Q: The target is a STAS domain-containing protein from Actinoallomurus, possibly just one domain of it: MVHPIPSALPTWQTSRYVVATMPVEIDISNAYDIRAQLFHLLDEGGAGAAPLIVDLTDTRFCDSTAVSALLNARTRATALGRRLYAVVNPRGSVRRIFDITALPVLIQTFDDLGSAIALAVVTALDETNDDGGDGSHEGDDAPRPPAGTHDDA

The starting design is an 89-residue helical minibinder: SRRERLEKIVERLYEDLGDERAKNAAAFVLLYYDFRDFFRSGNGSVTLEDAEEYVREFAEENPYFSPSFRRRILEFLFRLFKRREEEER

Predicted complex (target, then binder):
Amino acid sequence: MVHPIPSALPTWQTSRYVVATMPVEIDISNAYDIRAQLFHLLDEGGAGAAPLIVDLTDTRFCDSTAVSALLNARTRATALGRRLYAVVNPRGSVRRIFDITALPVLIQTFDDLGSAIALAVVTALDETNDDGGDGSHEGDDAPRPPAGTHDDA
Amino acid sequence: SRRERLEKIVERLYEDLGDERAKNAAAFVLLYYDFRDFFRSGNGSVTLEDAEEYVREFAEENPYFSPSFRRRILEFLFRLFKRREEEER
Repeated sequence: MVHPIPSALPTWQTSRYVVATMPVEIDISNAYDIRAQLFHLLDEGGAGAAPLIVDLTDTRFCDSTAVSALLNARTRATALGRRLYAVVNPRGSVRRIFDITALPVLIQTFDDLGSAIALAVVTALDETNDDGGDGSHEGDDAPRPPAGTHDDA
Repeated sequence: SRRERLEKIVERLYEDLGDERAKNAAAFVLLYYDFRDFFRSGNGSVTLEDAEEYVREFAEENPYFSPSFRRRILEFLFRLFKRREEEER
């Protein structure tokens, strides 16, 4: 079998989050490429940009090179002031690796993709709606001019 | 208004995720705002025990959410809002 050239991670996004889907296995054969792609996705935004959600829901194997790639991504996200979330199957070996390496201490980690996306969305709305400040404003009808989940791409 | 925004958020979640994932995301959104209002009404006095009682009451009113899902989300929200409260000091 001819080994395929590493392909771009499946990604999709809205104005409020970016999701990158991890492969079934992450090890030395692909971890460097995955790290580079995560860096690229992080670098496309800046401080205050939508969080990057690394979806490991279907990942079944993750070794020390995978852990290193995720830690490097977290370090870069912190330097950029950008949020990084992870999604991990709560009943798999990858969750055990996360727990042993204490990754959830450093990376906000979720049991399912829907919850990570939901946090990204409500956090974006709370950041644009400062209803706790003295300068409350009456622009609730248009908190984000480009609007919505689609930029008509 | 908040209600109109929530309806748009939920609608978008269904479009983005499909029905299976969107139920969990929509539940998270609804719990987030209900819990935020509950947490803020306590004016800094909400404890983990208060949050756990809130989870039980929410569960009785919203049978669509599994017990383990509800507990994890509300424990998560308690930690999130407690951390934010401390950062605002």

What is the site like?

A: It centres on a target helix bearing Leu113, Gly114, Ile117, Ala118, Leu119, Val122 and Leu125. Acidic residues flank this largely nonpolar stretch, with Asp111 and Asp112 at one end and Asp126 at the other, and nearby strands contribute Trp12 and Tyr17. All structures and outcomes here are computed predictions, not measurements, and real binding may differ.

Q: What happens with Arg2 to Phe, Arg12 to Gln and Leu13 to Lys, all in the binder's first helix?

A: The variant ranks lower than the start. Neither design is placed reliably on the target, so contacts cannot explain the difference.

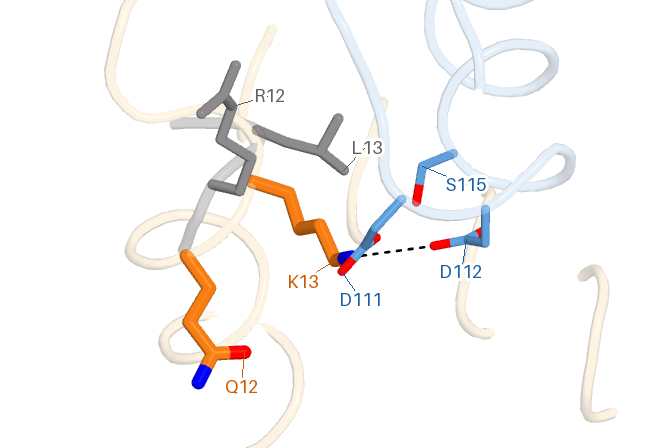
Binder Leu13 to Lys and Arg12 to Gln near target Asp111, Asp112 and Ser115, with old side chains gray, new ones orange and target residues blue. These views use one predicted model apiece and draw its polar contacts as dashes; the text follows the consensus of the predictions, so the two can differ.

Q: What about Tyr32 to Glu in the binder's second helix, with Arg72 to Asn and Phe76 to Ser in its fourth?

A: That is predicted to bind worse. Two aromatic rings give way to polar groups, which may leave less surface to bury, but there is no dependable complex to confirm this.

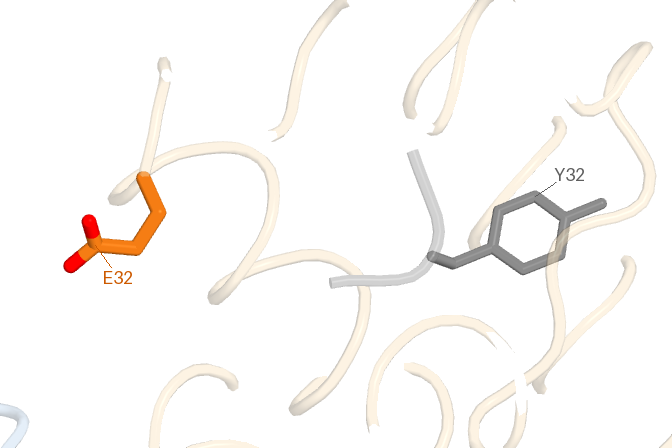
Binder Tyr32 to Glu, with no target residue close enough to draw.

Q: And Arg21 to Tyr alone, in the second helix?

A: It ranks lower too. Trading a flexible, positive side chain for a bulky ring leaves the binder's placement just as unresolved.

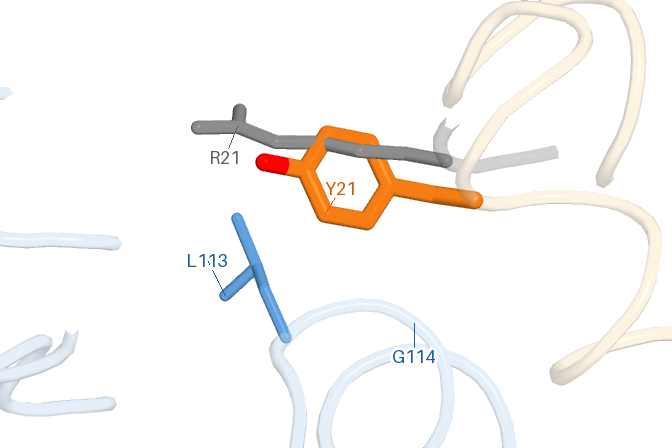
Binder Arg21 to Tyr beside target Leu113 and Gly114.

Q: How do Arg12 to Asn and Asp16 to Thr in the first helix fare with Val29 to Thr and Tyr32 to Leu in the second?

A: Together they are predicted to bind worse than the start. The docking is still uncertain, and no single mutation can be blamed.

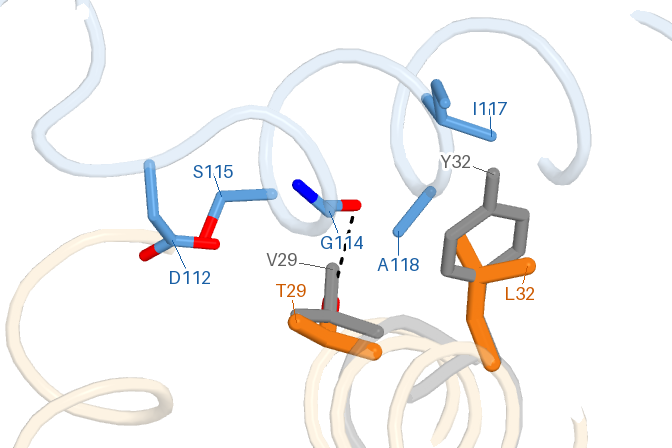
Binder Tyr32 to Leu and Val29 to Thr near target Gly114, Ser115, Ile117 and Ala118.

Q: Suppose the binder takes Arg12 to Ile, Leu17 to His in the loop after the first helix, and Phe28 to Tyr and Tyr32 to Trp in the second?

A: This variant ranks lower. Positions 28 and 32 stay aromatic and grow larger, yet no trustworthy interface emerges.

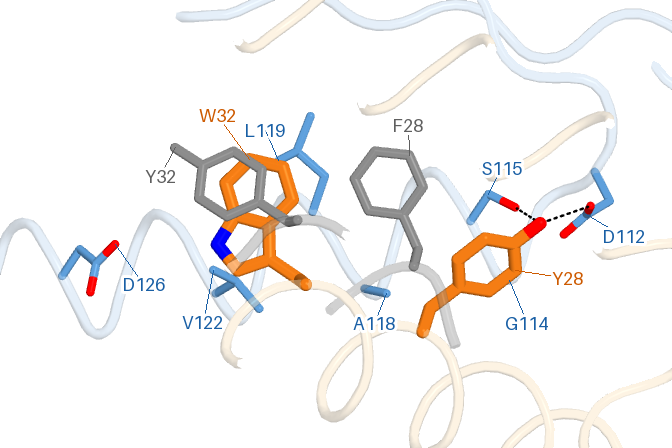
Binder Phe28 to Tyr and Tyr32 to Trp near target Ser115, Ala118, Leu119, Val122 and Asp126.

Q: What of Glu15 to Val in the first helix, plus Ala25 to Leu and Arg36 to His in the second?

A: Predicted binding is worse, so the start remains the running best. The binder loses charges and gains nonpolar bulk without settling into a clear position.

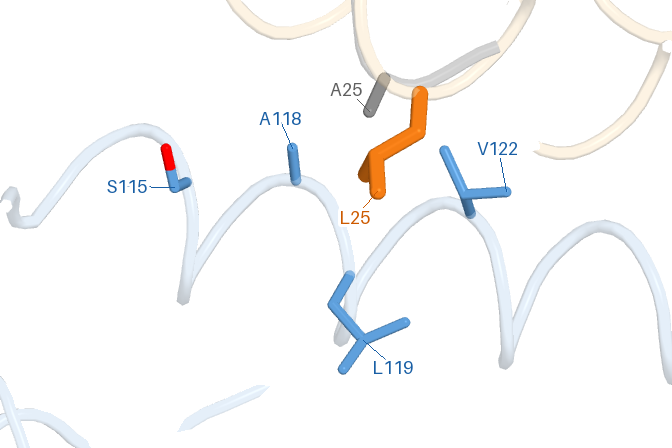
Binder Ala25 to Leu near target Ser115, Ala118, Leu119 and Val122.

Q: What does Asp34 to Ala, in the second helix, do by itself?

A: It ranks higher and becomes the running best. The binder now has a credible placement, although Ala34 makes no consistent contact with the target. The effect is presumably indirect: alanine favors helices more than aspartate does, so it may steady the helix that faces the target. Removing a negative charge could also help against an acidic partner.

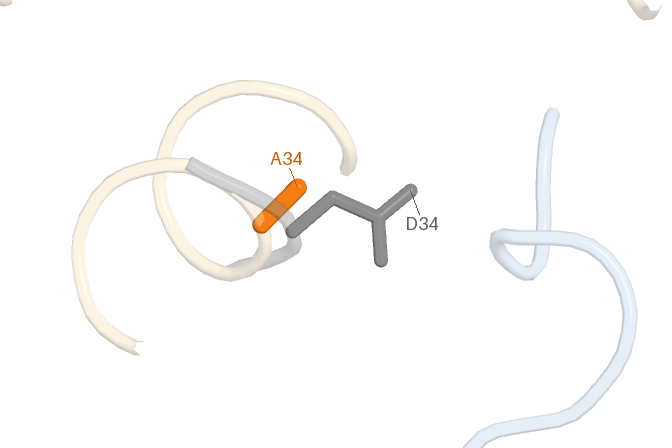
Binder Asp34 to Ala, with no target residue near enough to show.

Q: With Ala34 kept, what follows from Arg3 to Glu, Arg5 to Met and Asp16 to Asn in the first helix?

A: The variant ranks far lower. In the running best, binder Arg3 grazes target Glu138, Arg5 grazes target Leu125 and Asp130, and Asp16 hydrogen-bonds to target Tyr17. With the mutations, the placement becomes unreliable. Losing two positive charges near target acids is a plausible cause, though the three changes are not separated.

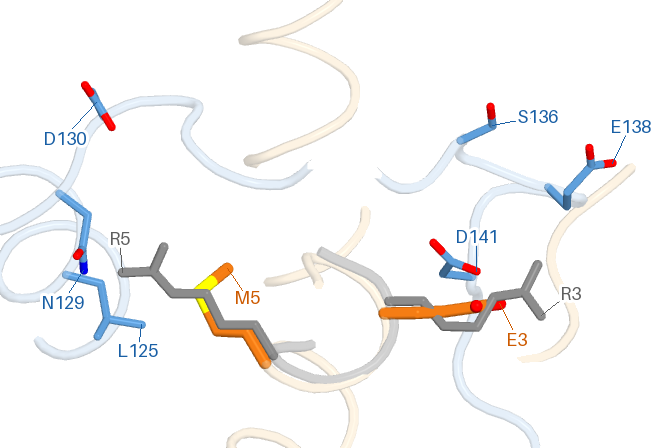
Binder Arg5 to Met and Arg3 to Glu near target Leu125, Asp130, Glu138 and Asp141.

Q: And Tyr32 to Arg as a single mutation?

A: It is predicted to bind far worse. Binder Tyr32 rests against target Val122 and Asp126 and hydrogen-bonds to the latter, whereas the arginine variant has no well-defined complex. Arginine might seem a natural partner for aspartate, but this spot appears to prefer tyrosine's combination of a ring for packing and a hydroxyl for bonding. The earlier glutamate, leucine and tryptophan variants fit that reading, although each carries other mutations.

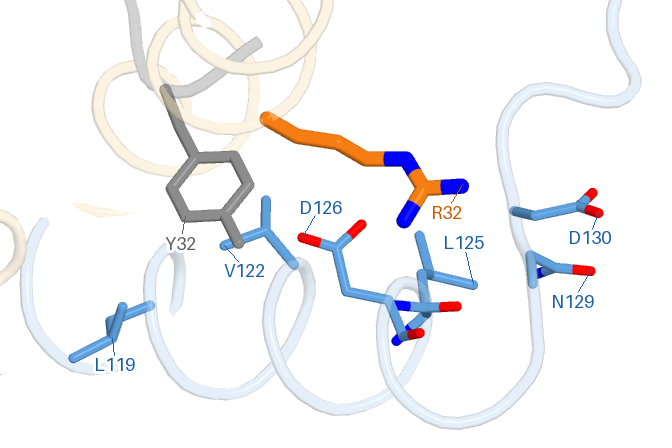
Binder Tyr32 to Arg near target Leu119, Val122, Leu125 and Asp126.

Q: How about Val29 to Ala and Arg36 to Lys in the second helix, with Phe65 to Gln in a loop?

A: The ranking is about level, and the running best stays as it is. Binder Lys36 keeps arginine's salt bridge to target Asp126, suggesting either positive group serves. Binder Ala29 only brushes target Ala118 and Val122, where valine sits snugly, and neither residue at binder position 65 engages the target steadily. The binder also shifts: its Ile9 meets target Val122, and its Tyr33 packs against and hydrogen-bonds to target Asp126, while its Tyr32 stops packing there. These gains may offset the losses.

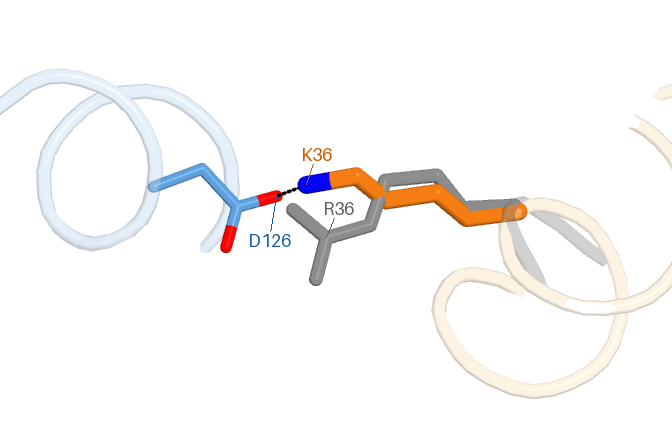
Binder Arg36 to Lys beside target Asp126.

Q: What comes of Leu6 to Phe, Lys23 to Glu and Arg84 to Asn, in the first, second and fourth helices, plus Pro63 to Met in a loop?

A: This one ranks lower. Beforehand, binder Arg84 forms a salt bridge with target Asp126 and Lys23 lightly touches target Asp151, while binder Leu6 and Pro63 have no lasting contacts. Afterwards the docking is uncertain. Removing one positive charge and reversing another, both near aspartates, may be the cost.

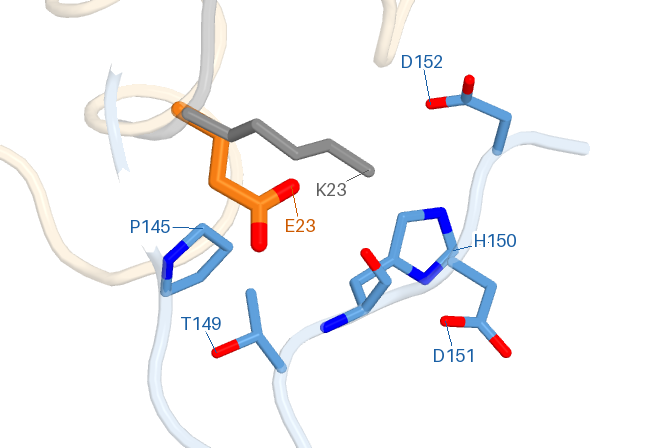
Binder Lys23 to Glu near target His150, Asp151 and Asp152.

Q: What about Arg21 to Leu, Asp37 to Asn and Ser41 to Ala, all in the second helix?

A: The variant is predicted to bind far better, and all three mutations join the running best. Binder Arg21 lies against target Leu113, while Leu21 covers both Leu113 and Gly114. A compact aliphatic group may suit this patch better than arginine or the earlier tyrosine. Binder positions 37 and 41 have no steady contacts before or after, but losing an acid and gaining a helix-friendly alanine could contribute, so leucine cannot take sole credit. The binder also moves, and its Asp16 loses the hydrogen bond to target Tyr17, which suggests that bond is dispensable.

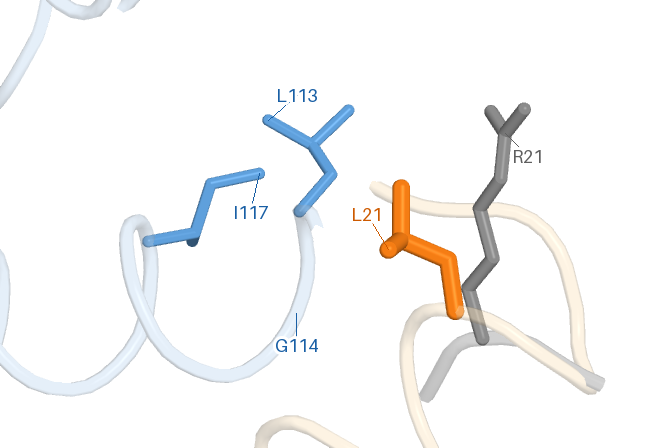
Binder Arg21 to Leu beside target Leu113, Gly114 and Ile117.

Q: From there, what happens with Leu21 to Phe, plus Arg72 to Tyr, Leu80 to Phe and Arg83 to Pro in the fourth helix?

A: It ranks far lower. In the running best, binder Arg72 makes a salt bridge with target Asp111, and Leu21 sits on target Leu113 and Gly114. Binder Leu80 and Arg83 just reach target Leu119 and Gln108, respectively. The variant has no convincing placement, and there are several suspects: tyrosine cannot keep the salt bridge, proline tends to break helices, and phenylalanine may be too bulky at position 21.

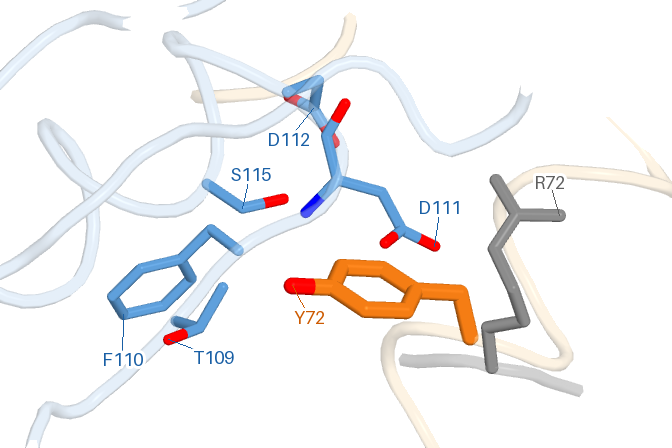
Binder Arg72 to Tyr near target Phe110, Asp111 and Asp112.

Q: And Asn24 to Glu, Phe28 to Gly and Tyr32 to Arg, along the second helix?

A: Predicted binding is far worse. Binder Phe28 ordinarily lies across target Ser115, Ala118 and Leu119, while Tyr32 meets target Leu119 and Val122 and hydrogen-bonds to Asp126. Both rings are removed, and binder Asn24, which skims target Asp112 and Gly114, becomes an acid beside an acid. No reliable complex remains. Since Tyr32 to Arg is very damaging alone, the share of the other two is unknown.

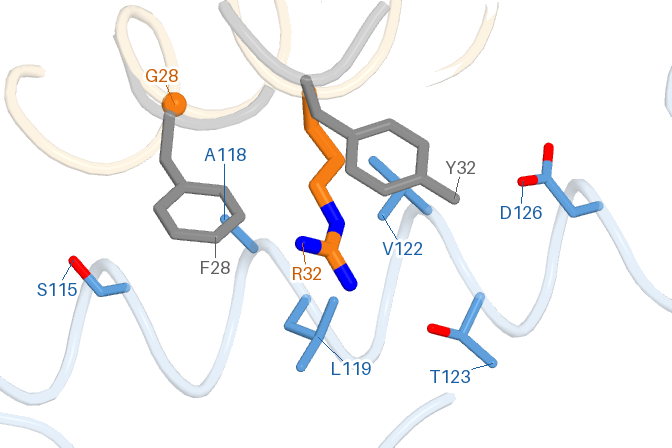
Binder Tyr32 to Arg and Phe28 to Gly near target Ser115, Ala118, Leu119, Val122 and Asp126.

Q: How do Asn24 to Gln and Leu30 to Arg in the second helix fare with Phe69 to Lys and Glu85 to Trp in the fourth?

A: This variant ranks higher and becomes the running best. Binder Gln24, one methylene longer than asparagine, turns glancing contact into packing against target Asp112 and Gly114, and hydrogen-bonds to the Gly114 backbone. Binder Lys69 forms a salt bridge with target Asp112, which phenylalanine hardly reaches. Binder positions 30 and 85 still lack steady contacts. As the binder shifts, its Arg84 regains the salt bridge to target Asp126 and its Phe76 leaves target Phe110. The new polar contacts plausibly explain the gain, but no mutation is isolated.

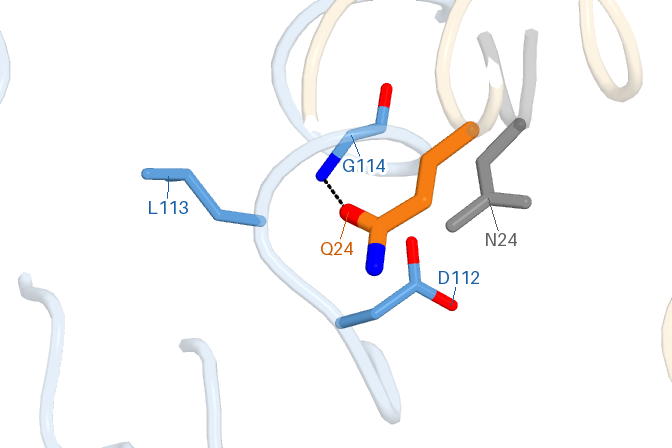
Binder Asn24 to Gln beside target Asp112, Leu113 and Gly114.

Q: Which design is best overall?

A: That latest variant, which ranks far higher than the start and has a confidently predicted interface. It carries Arg21 to Leu, Asn24 to Gln, Leu30 to Arg, Asp34 to Ala, Asp37 to Asn, Ser41 to Ala, Phe69 to Lys and Glu85 to Trp.

Its sequence is: SRRERLEKIVERLYEDLGDELAKQAAAFVRLYYAFRNFFRAGNGSVTLEDAEEYVREFAEENPYFSPSKRRRILEFLFRLFKRRWEEER

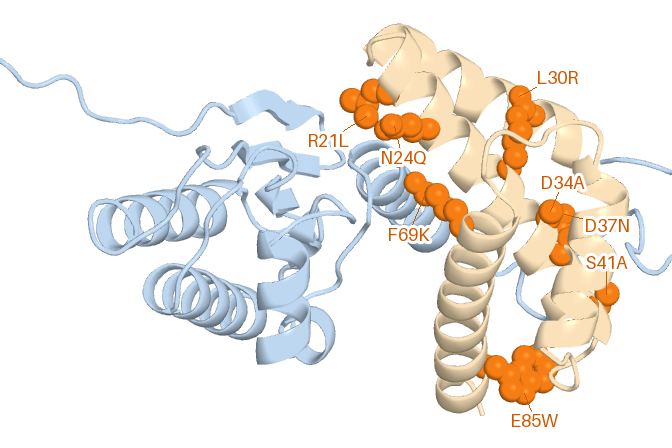
The whole final complex, with the target pale blue, the binder pale orange and side chains that differ from the start as orange spheres.

Q: So what does this target want from a binder?

A: The predictions favor a nonpolar helix face laid along the target helix. Binder Leu17 and Leu21 cover target Trp12 and Ile117, small Ala25 sits over target Gly114, Phe28 and Phe76 meet target Leu119, and Val29, Tyr32 and Tyr33 gather around target Val122. Tyrosine at binder position 32 also bonds to target Asp126, and glutamine at 24 reaches the target backbone.

Around that core, they favor positive side chains facing the target's acids: binder Arg72 for Asp111, Lys69 for Asp112, and Arg84 plus arginine or lysine at 36 for Asp126. Away from the contacts, alanine is preferred to aspartate at binder position 34.

The clearest thing to avoid is arginine at binder position 32. With less certainty, the predictions also disfavor aromatic rings at 21, stripping the ring from 28, proline in the fourth helix, and removing or reversing positive charges near the target's acidic residues.